Student: How can a nanobody grip a patch where oily leucine and phenylalanine side chains sit among charged aspartates and an arginine? That is the problem posed by this Lactococcin 972 family bacteriocin from Bifidobacterium callitrichos.

Target: MKHNLRKTICGAFLAVGVTVGGAMLPSAAMAVATVYDPYGRGEYTLEYAKANPGFKAQHQRKGYDDLGFGVWRYGRWEANGVRSWADVTGLHSANTFTAAFGRVS

Starting nanobody: QVQLVESGGGLVQAGGSLRLSCAASGFILYDGSIAWYRQAPGKEREWVAAIAILSDETKYADSVKGRFTISRDNAKNTVYLQMNSLKPEDTAVYYCYVKTYDTYWGQGTQVTVSA

Here is the predicted structure of the unmutated complex.
Amino acid sequence: MKHNLRKTICGAFLAVGVTVGGAMLPSAAMAVATVYDPYGRGEYTLEYAKANPGFKAQHQRKGYDDLGFGVWRYGRWEANGVRSWADVTGLHSANTFTAAFGRVS
Amino acid sequence: QVQLVESGGGLVQAGGSLRLSCAASGFILYDGSIAWYRQAPGKEREWVAAIAILSDETKYADSVKGRFTISRDNAKNTVYLQMNSLKPEDTAVYYCYVKTYDTYWGQGTQVTVSA
């Protein structure tokens, strides 16, 4: 991360709402949060997941397709030093996100 | 490589039934949707029915609700369209559609409903 930036982030306002860990946050004025894994394995935001040393992470993000179905996208599993990101191209209202974490063997 | 193969089309009298199948192969199934579209001569392709890959939630066009049923057999990687109470206006080429990261279409199967 760069100096000084980041207070949370992301576009200061997302369209309707942001959902964290499968739960939806109130829509208005919510900034995209950084969620820290309570077991210390890493962190994730709307845009990516990042593992701490010794772990790997997979970003997971849900949007809606043109038929109105909820669709989950999954990033690659990435070890410490590389961000995992789910490609939500072609989805609408992709404001729900979470991550999975594992140990690097 | 991904392949979608439709079958089950044919000629049927009004009031009859057909079951279309769409067998998928060469897929790693990511989340997305599977659908049937149809196109009658001189008309635009239109959506008919759809099912979500992970949730199995279904949706239908108003023109087919109560007459058509979409379903899946996950063990065979096959999606079905049961078409009952068929009408001449259901006459069309029916296309299987899968959307995940990419969009895939089948080659189509002809359904003809005679009066």

Tutor: It has to cover the oily groups while leaving the charged ones water or polar partners. All structures and binding outcomes here come from computation, not measurement. Numbering runs sequentially along each chain, without an antibody scheme, and every mutation is in the binder.

Student: Take Ser33Asn + Ala52Met. Ser33 in CDR1 hydrogen-bonds to target Asp65, and both it and Ala52 in CDR2 rest against target Phe69. What happens?

Tutor: The pair is predicted to weaken binding, and the mutant has no reliable placement on the target. Larger side chains may crowd Phe69, though neither mutation can be singled out.

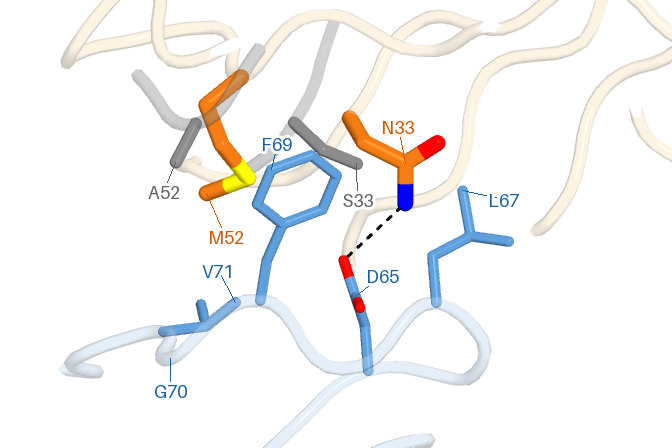
Ser33Asn + Ala52Met, with old side chains gray, new ones orange, and target Asp65, Leu67, Phe69 and their neighbours blue. The close-ups each come from a single predicted structure, whose polar contacts are dashed; the text follows the consensus of the predictions, so the two can differ.

Student: What about Asp31Tyr? This CDR1 aspartate touches target Val71 and hydrogen-bonds to the backbone of Trp72.

Tutor: It is expected to hurt. The new contacts are uncertain, but a bulky ring probably cannot reproduce the aspartate's short polar link.

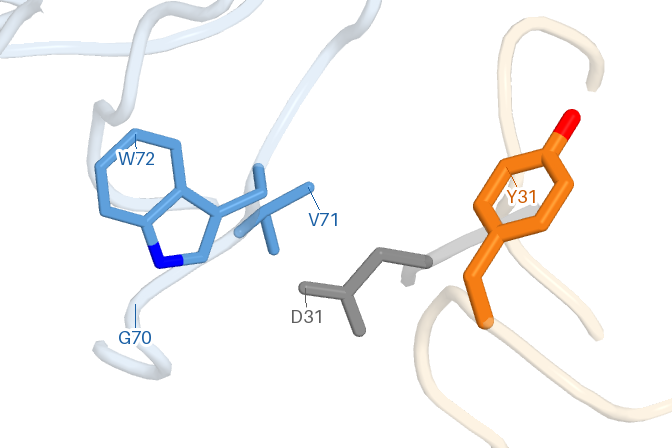
Asp31Tyr overlaid on the earlier pose, beside target Val71 and Trp72.

Student: And Tyr101Lys, in CDR3, where the ring lies against target Arg73 and Asp87?

Tutor: This mutant is predicted to bind worse, with no trustworthy pose. Lysine might pair with Asp87, but it plausibly loses the flat contact with Arg73 and brings like charges together.

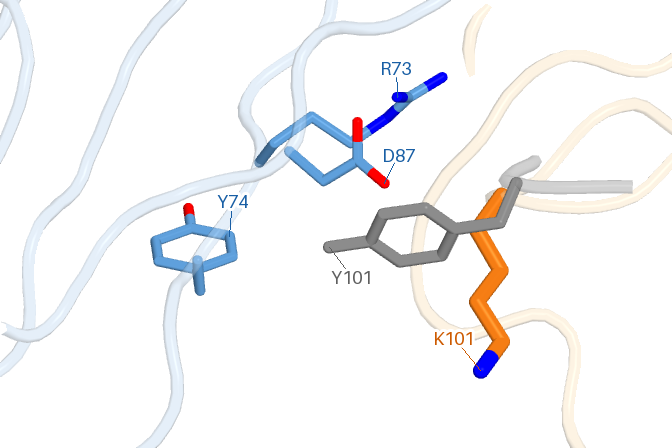
Tyr101Lys overlaid on the earlier pose, beside target Arg73, Tyr74 and Asp87.

Student: Gly32 in CDR1 only grazes target Val71. How does Gly32Pro fare?

Tutor: It is less likely to bind, by the model. Its placement is unclear; proline restricts the backbone and may forbid a loop shape that glycine allows.

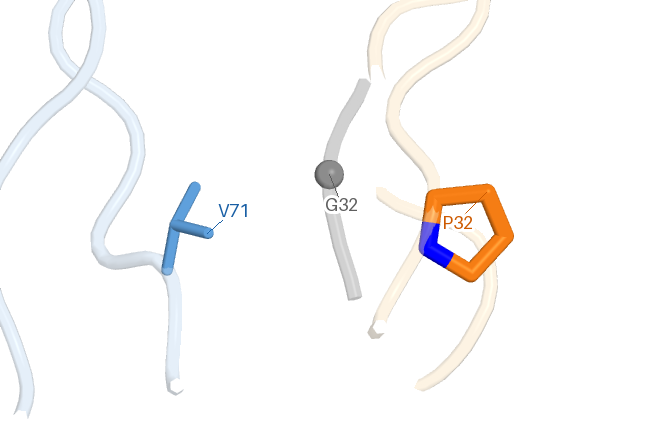
Gly32Pro overlaid on the earlier pose, near target Val71.

Student: Suppose we take Asp31Tyr + Thr103Ser. Asp31 meets target Val71 and Trp72, while Thr103 in CDR3 has no lasting contact.

Tutor: The combination is predicted to weaken binding. No dependable pose emerges, and Ser103 apparently fails to rescue the tyrosine.

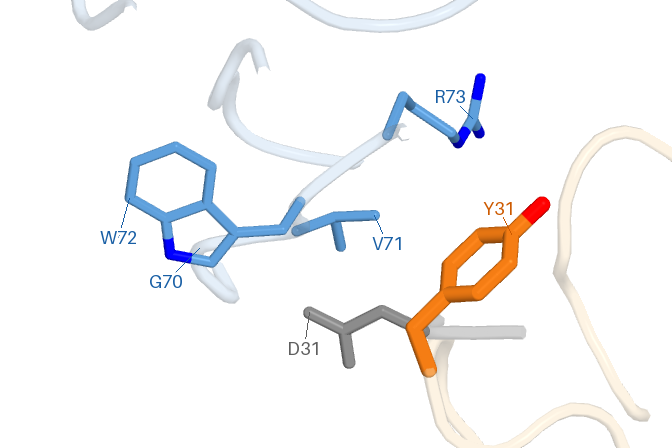
Asp31Tyr from this pair, overlaid on the earlier pose near target Val71, Trp72 and Arg73.

Student: What of Gly32Ser + Lys59Arg? Gly32 skims target Val71; Lys59 in CDR2 lies on target Phe69 and hydrogen-bonds to the backbones of Leu67 and Gly68.

Tutor: That is expected to hurt badly, and the contacts are unresolved. Arginine keeps the charge, but its broader tip may not fit those backbone groups. Losing the glycine could also contribute.

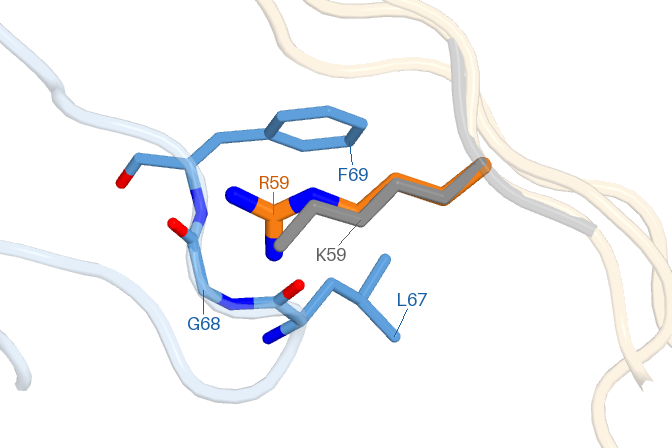
Lys59Arg overlaid on the earlier pose, with target Leu67, Gly68 and Phe69.

Student: And Ala52Val alone, where the methyl group meets target Phe69?

Tutor: It is predicted to bind worse, so the starting sequence remains the best design so far. The pose is uncertain, but a penalty for just two extra carbons suggests little room beside that ring.

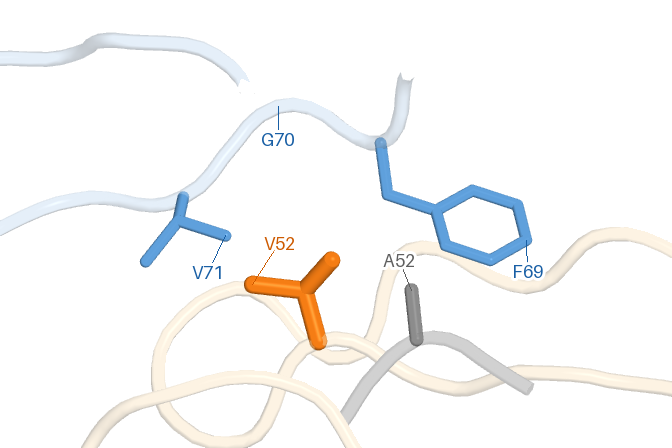
Ala52Val beside target Phe69, Gly70 and Val71.

Student: Lys99 in CDR3 makes no consistent contact with the target. What does Lys99Thr do?

Tutor: It is predicted to strengthen binding and is carried forward. Thr99 settles against target Asp65 and Leu67. Binder Ala35 and Tyr37 also reach Leu67, and binder Tyr97 hydrogen-bonds to target Asp66. In exchange, binder Asp31 releases Val71 and Trp72, and binder Trp47 leaves Leu67. The shorter side chain probably lets the target's leucine loop seat differently.

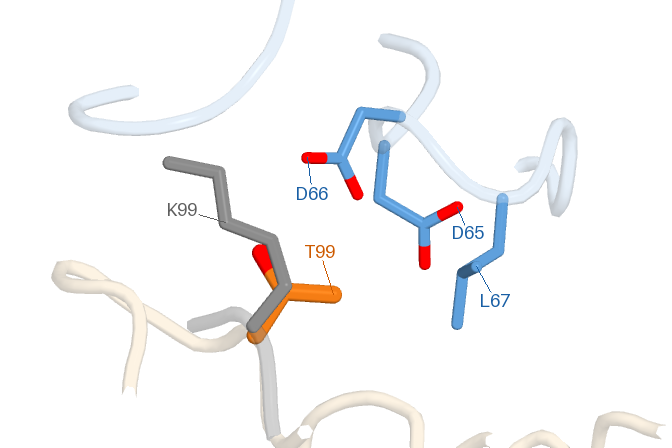
Lys99Thr near target Asp65, Asp66 and Leu67, with the old binder overlaid on the new pose.

Student: From there, consider Ile34Ser + Asp102Arg. Ile34 in CDR1 brushes target Leu67, and Asp102 in CDR3 has no stable target partner.

Tutor: The modelled interface improves, and both mutations join the best design so far. Ser34 still only brushes Leu67, and Arg102 finds no steady partner. Binder Tyr37 even loses Leu67, and Lys59 its bond to target Gly68, so the contacts do not explain the gain.

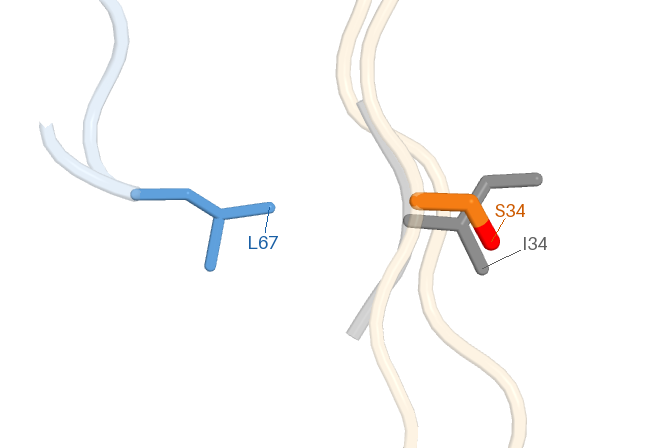
Ile34Ser near target Leu67.

Student: How about Ser34Phe + Ala52Trp, where the serine grazes target Leu67 and the alanine meets Phe69?

Tutor: By the model, this mutant is far less likely to bind. It has no credible pose. Tryptophan probably overfills a space where even valine is disfavored, and Phe34 may add strain.

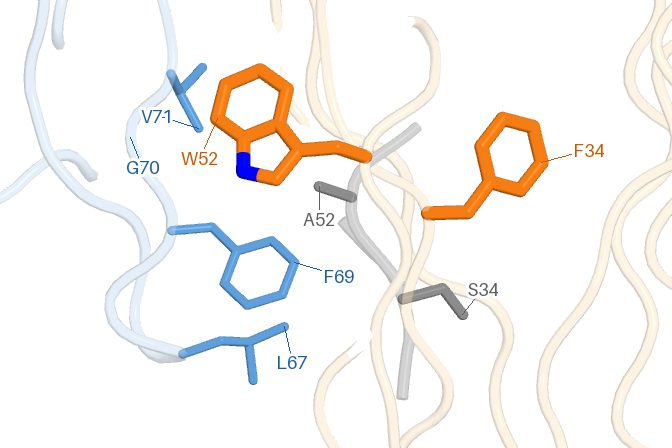
Ser34Phe + Ala52Trp with target Leu67, Phe69 and Val71.

Student: And Thr99Val + Tyr101Phe? Thr99 touches target Asp65 and Leu67; Tyr101 now touches target Arg73, Asp87 and Thr89.

Tutor: The modelled interface deteriorates. Val99 keeps both partners and Phe101 keeps Arg73 and Asp87, but the Thr89 contact goes, as does binder Tyr97's packing against Asp66. Each mutation removes a hydroxyl, so these polar surroundings may prefer at least one of them.

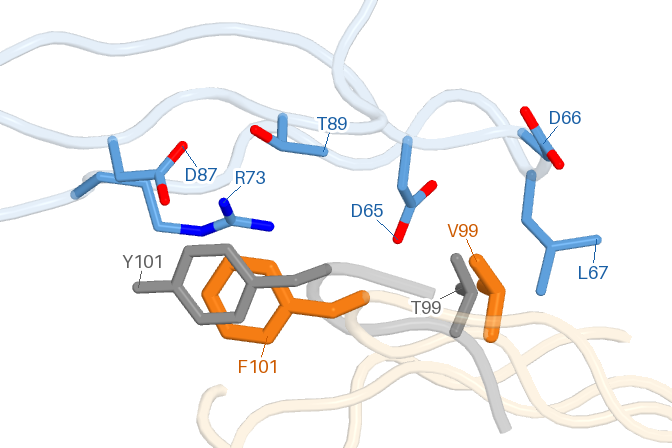
Thr99Val + Tyr101Phe with target Asp65, Leu67, Arg73, Asp87 and Thr89.

Student: What follows from Ala35Lys + Leu54Pro? Ala35 in CDR1 sits against target Leu67, whereas Leu54 in CDR2 holds no regular contact.

Tutor: The pair is predicted to weaken binding sharply, leaving the placement in doubt. A long, charged lysine probably suits the leucine poorly, although proline could also distort CDR2.

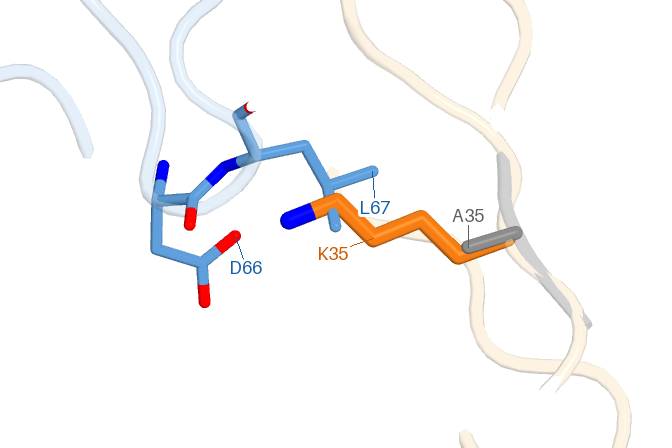
Ala35Lys overlaid on the earlier pose, beside target Asp66 and Leu67.

Student: Tyr30 in CDR1 has no persistent target contact. What about Tyr30Arg?

Tutor: Predicted binding is essentially unchanged, and Tyr30 stays. Arginine finds no lasting partner either, which suggests this position lies outside the interface.

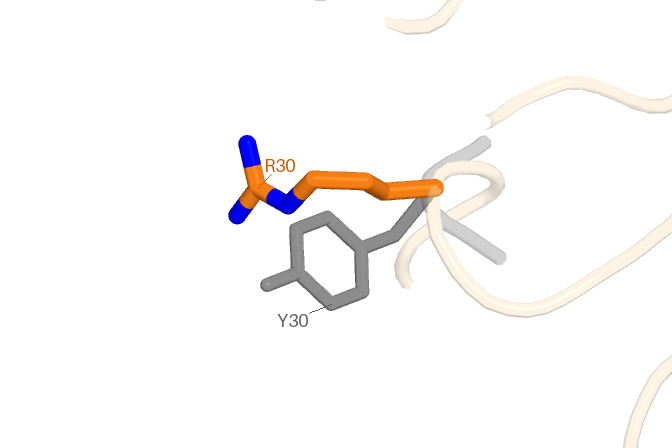
Tyr30Arg, with no target residue close enough to draw.

Student: Take Ser33Arg + Tyr101Ser. The serine engages target Asp65 and Phe69, and the tyrosine covers target Arg73, Asp87 and Thr89.

Tutor: This is expected to hurt greatly. Without a reliable pose, I can only infer that arginine is too large for its slot, despite the nearby acid, or that serine leaves the ring's patch uncovered.

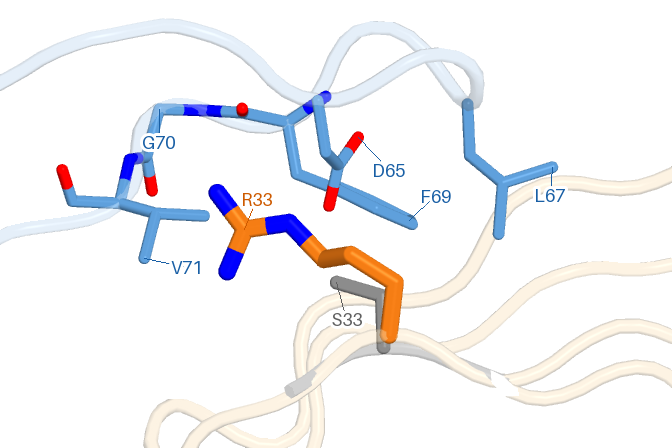
Ser33Arg overlaid on the earlier pose, near target Asp65, Leu67 and Phe69.

Student: And Ser34Ala + Ala35Thr? Ser34 lightly touches target Leu67, and Ala35 rests against it.

Tutor: The mutant is predicted to bind much worse, and its contacts cannot be assigned. A branched threonine may crowd Leu67, though the effect of Ala34 cannot be separated out.

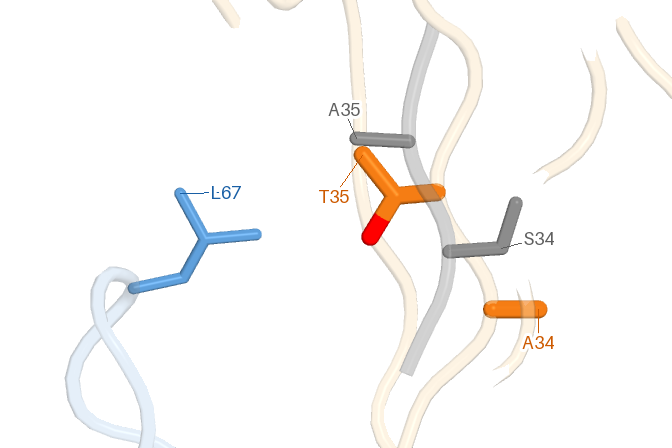
Ser34Ala + Ala35Thr beside target Leu67.

Student: What about Ser33Tyr + Tyr97Gln? Ser33 meets target Asp65 and Phe69; Tyr97 in CDR3 hydrogen-bonds to target Asp66 and lies against it and Leu67.

Tutor: Binding becomes far less likely, by the model, with no convincing pose. The pair may put a ring where space is tight while removing one that covers the leucine.

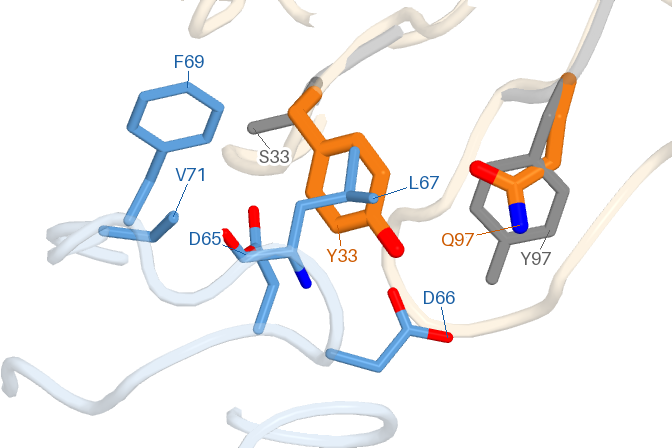
Ser33Tyr + Tyr97Gln overlaid on the earlier pose, with target Asp65, Asp66, Leu67 and Phe69.

Student: Ile51 in CDR2 makes only glancing contact with target Phe69. How does Ile51Phe do?

Tutor: It is expected to hurt. Phe51 still hardly reaches Phe69, and binder Tyr97 stops packing against target Asp66. The larger ring may disturb the nanobody's own packing, but the contacts offer no clear cause.

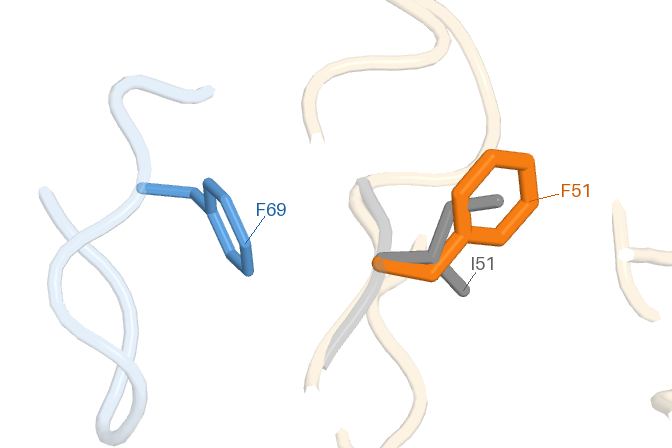
Ile51Phe near target Phe69.

Student: And Ile53Ala + Thr100Ser? Ile53 in CDR2 lacks a steady contact, while Thr100 in CDR3 hydrogen-bonds through its backbone to target Arg73.

Tutor: This mutant is predicted to bind better, and both mutations are kept. Ser100 preserves the backbone bond, and Ala53 remains unengaged. Binder Tyr37 regains target Leu67, while Tyr97 loses its packing against Asp66 but keeps the hydrogen bond. Smaller side chains may let the loops settle, though neither mutation earns the credit alone.

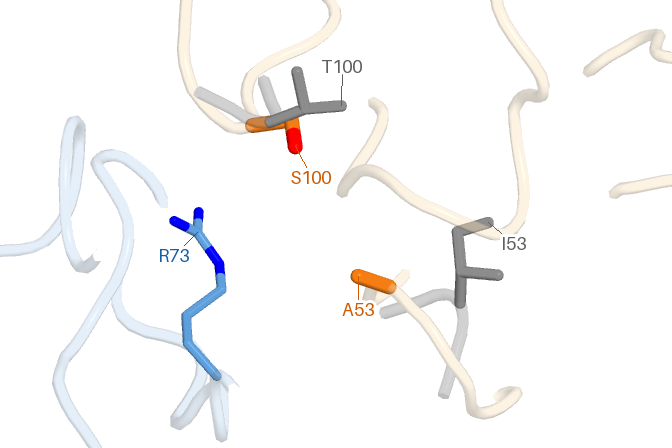
Ile53Ala + Thr100Ser with target Arg73.

Student: Which design is best overall?

Tutor: The one carrying Ile34Ser + Ile53Ala + Lys99Thr + Thr100Ser + Asp102Arg. It is predicted to bind far better than the start, with moderate confidence in its interface.

Final nanobody: QVQLVESGGGLVQAGGSLRLSCAASGFILYDGSSAWYRQAPGKEREWVAAIAALSDETKYADSVKGRFTISRDNAKNTVYLQMNSLKPEDTAVYYCYVTSYRTYWGQGTQVTVSA

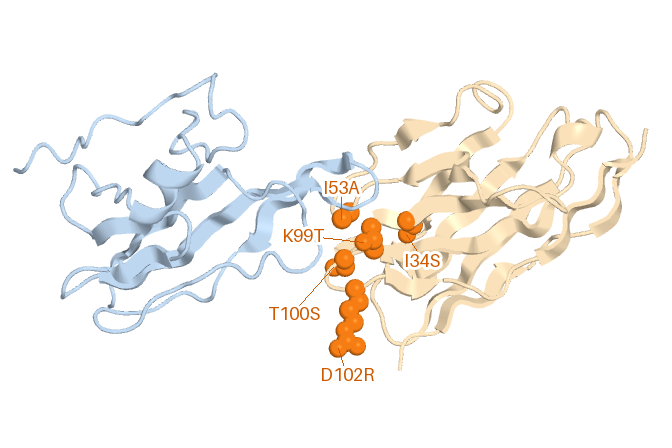
The final complex, with the target pale blue, the binder pale orange and the mutated side chains as orange spheres.

Student: So what does this target want from a binder?

Tutor: The predictions favor a close fit around target Leu67 and Phe69, lined by small binder residues: Ser33, which also hydrogen-bonds to target Asp65, and Ala35, Ala50 and Ala52. Binder Tyr37 and Tyr97 help cover the leucine, with Tyr97 bonding to target Asp66. Binder Glu57 and Lys59 flank the phenylalanine, with Lys59 bonding to the target backbone.

In CDR3, they favor a short, polar threonine at 99, the only gain traced to a single mutation, a backbone bond from 100 to target Arg73, and a tyrosine at 101 spanning target Arg73, Asp87 and Thr89.

They disfavor extra bulk at binder positions 51 and 52 and replacing Tyr101, as well as tyrosine at 31 or proline at 32 in the starting design. Enlarging Ser33 or Ala35, or replacing Lys59 or Tyr97, also looks risky, though that evidence comes only from paired mutations.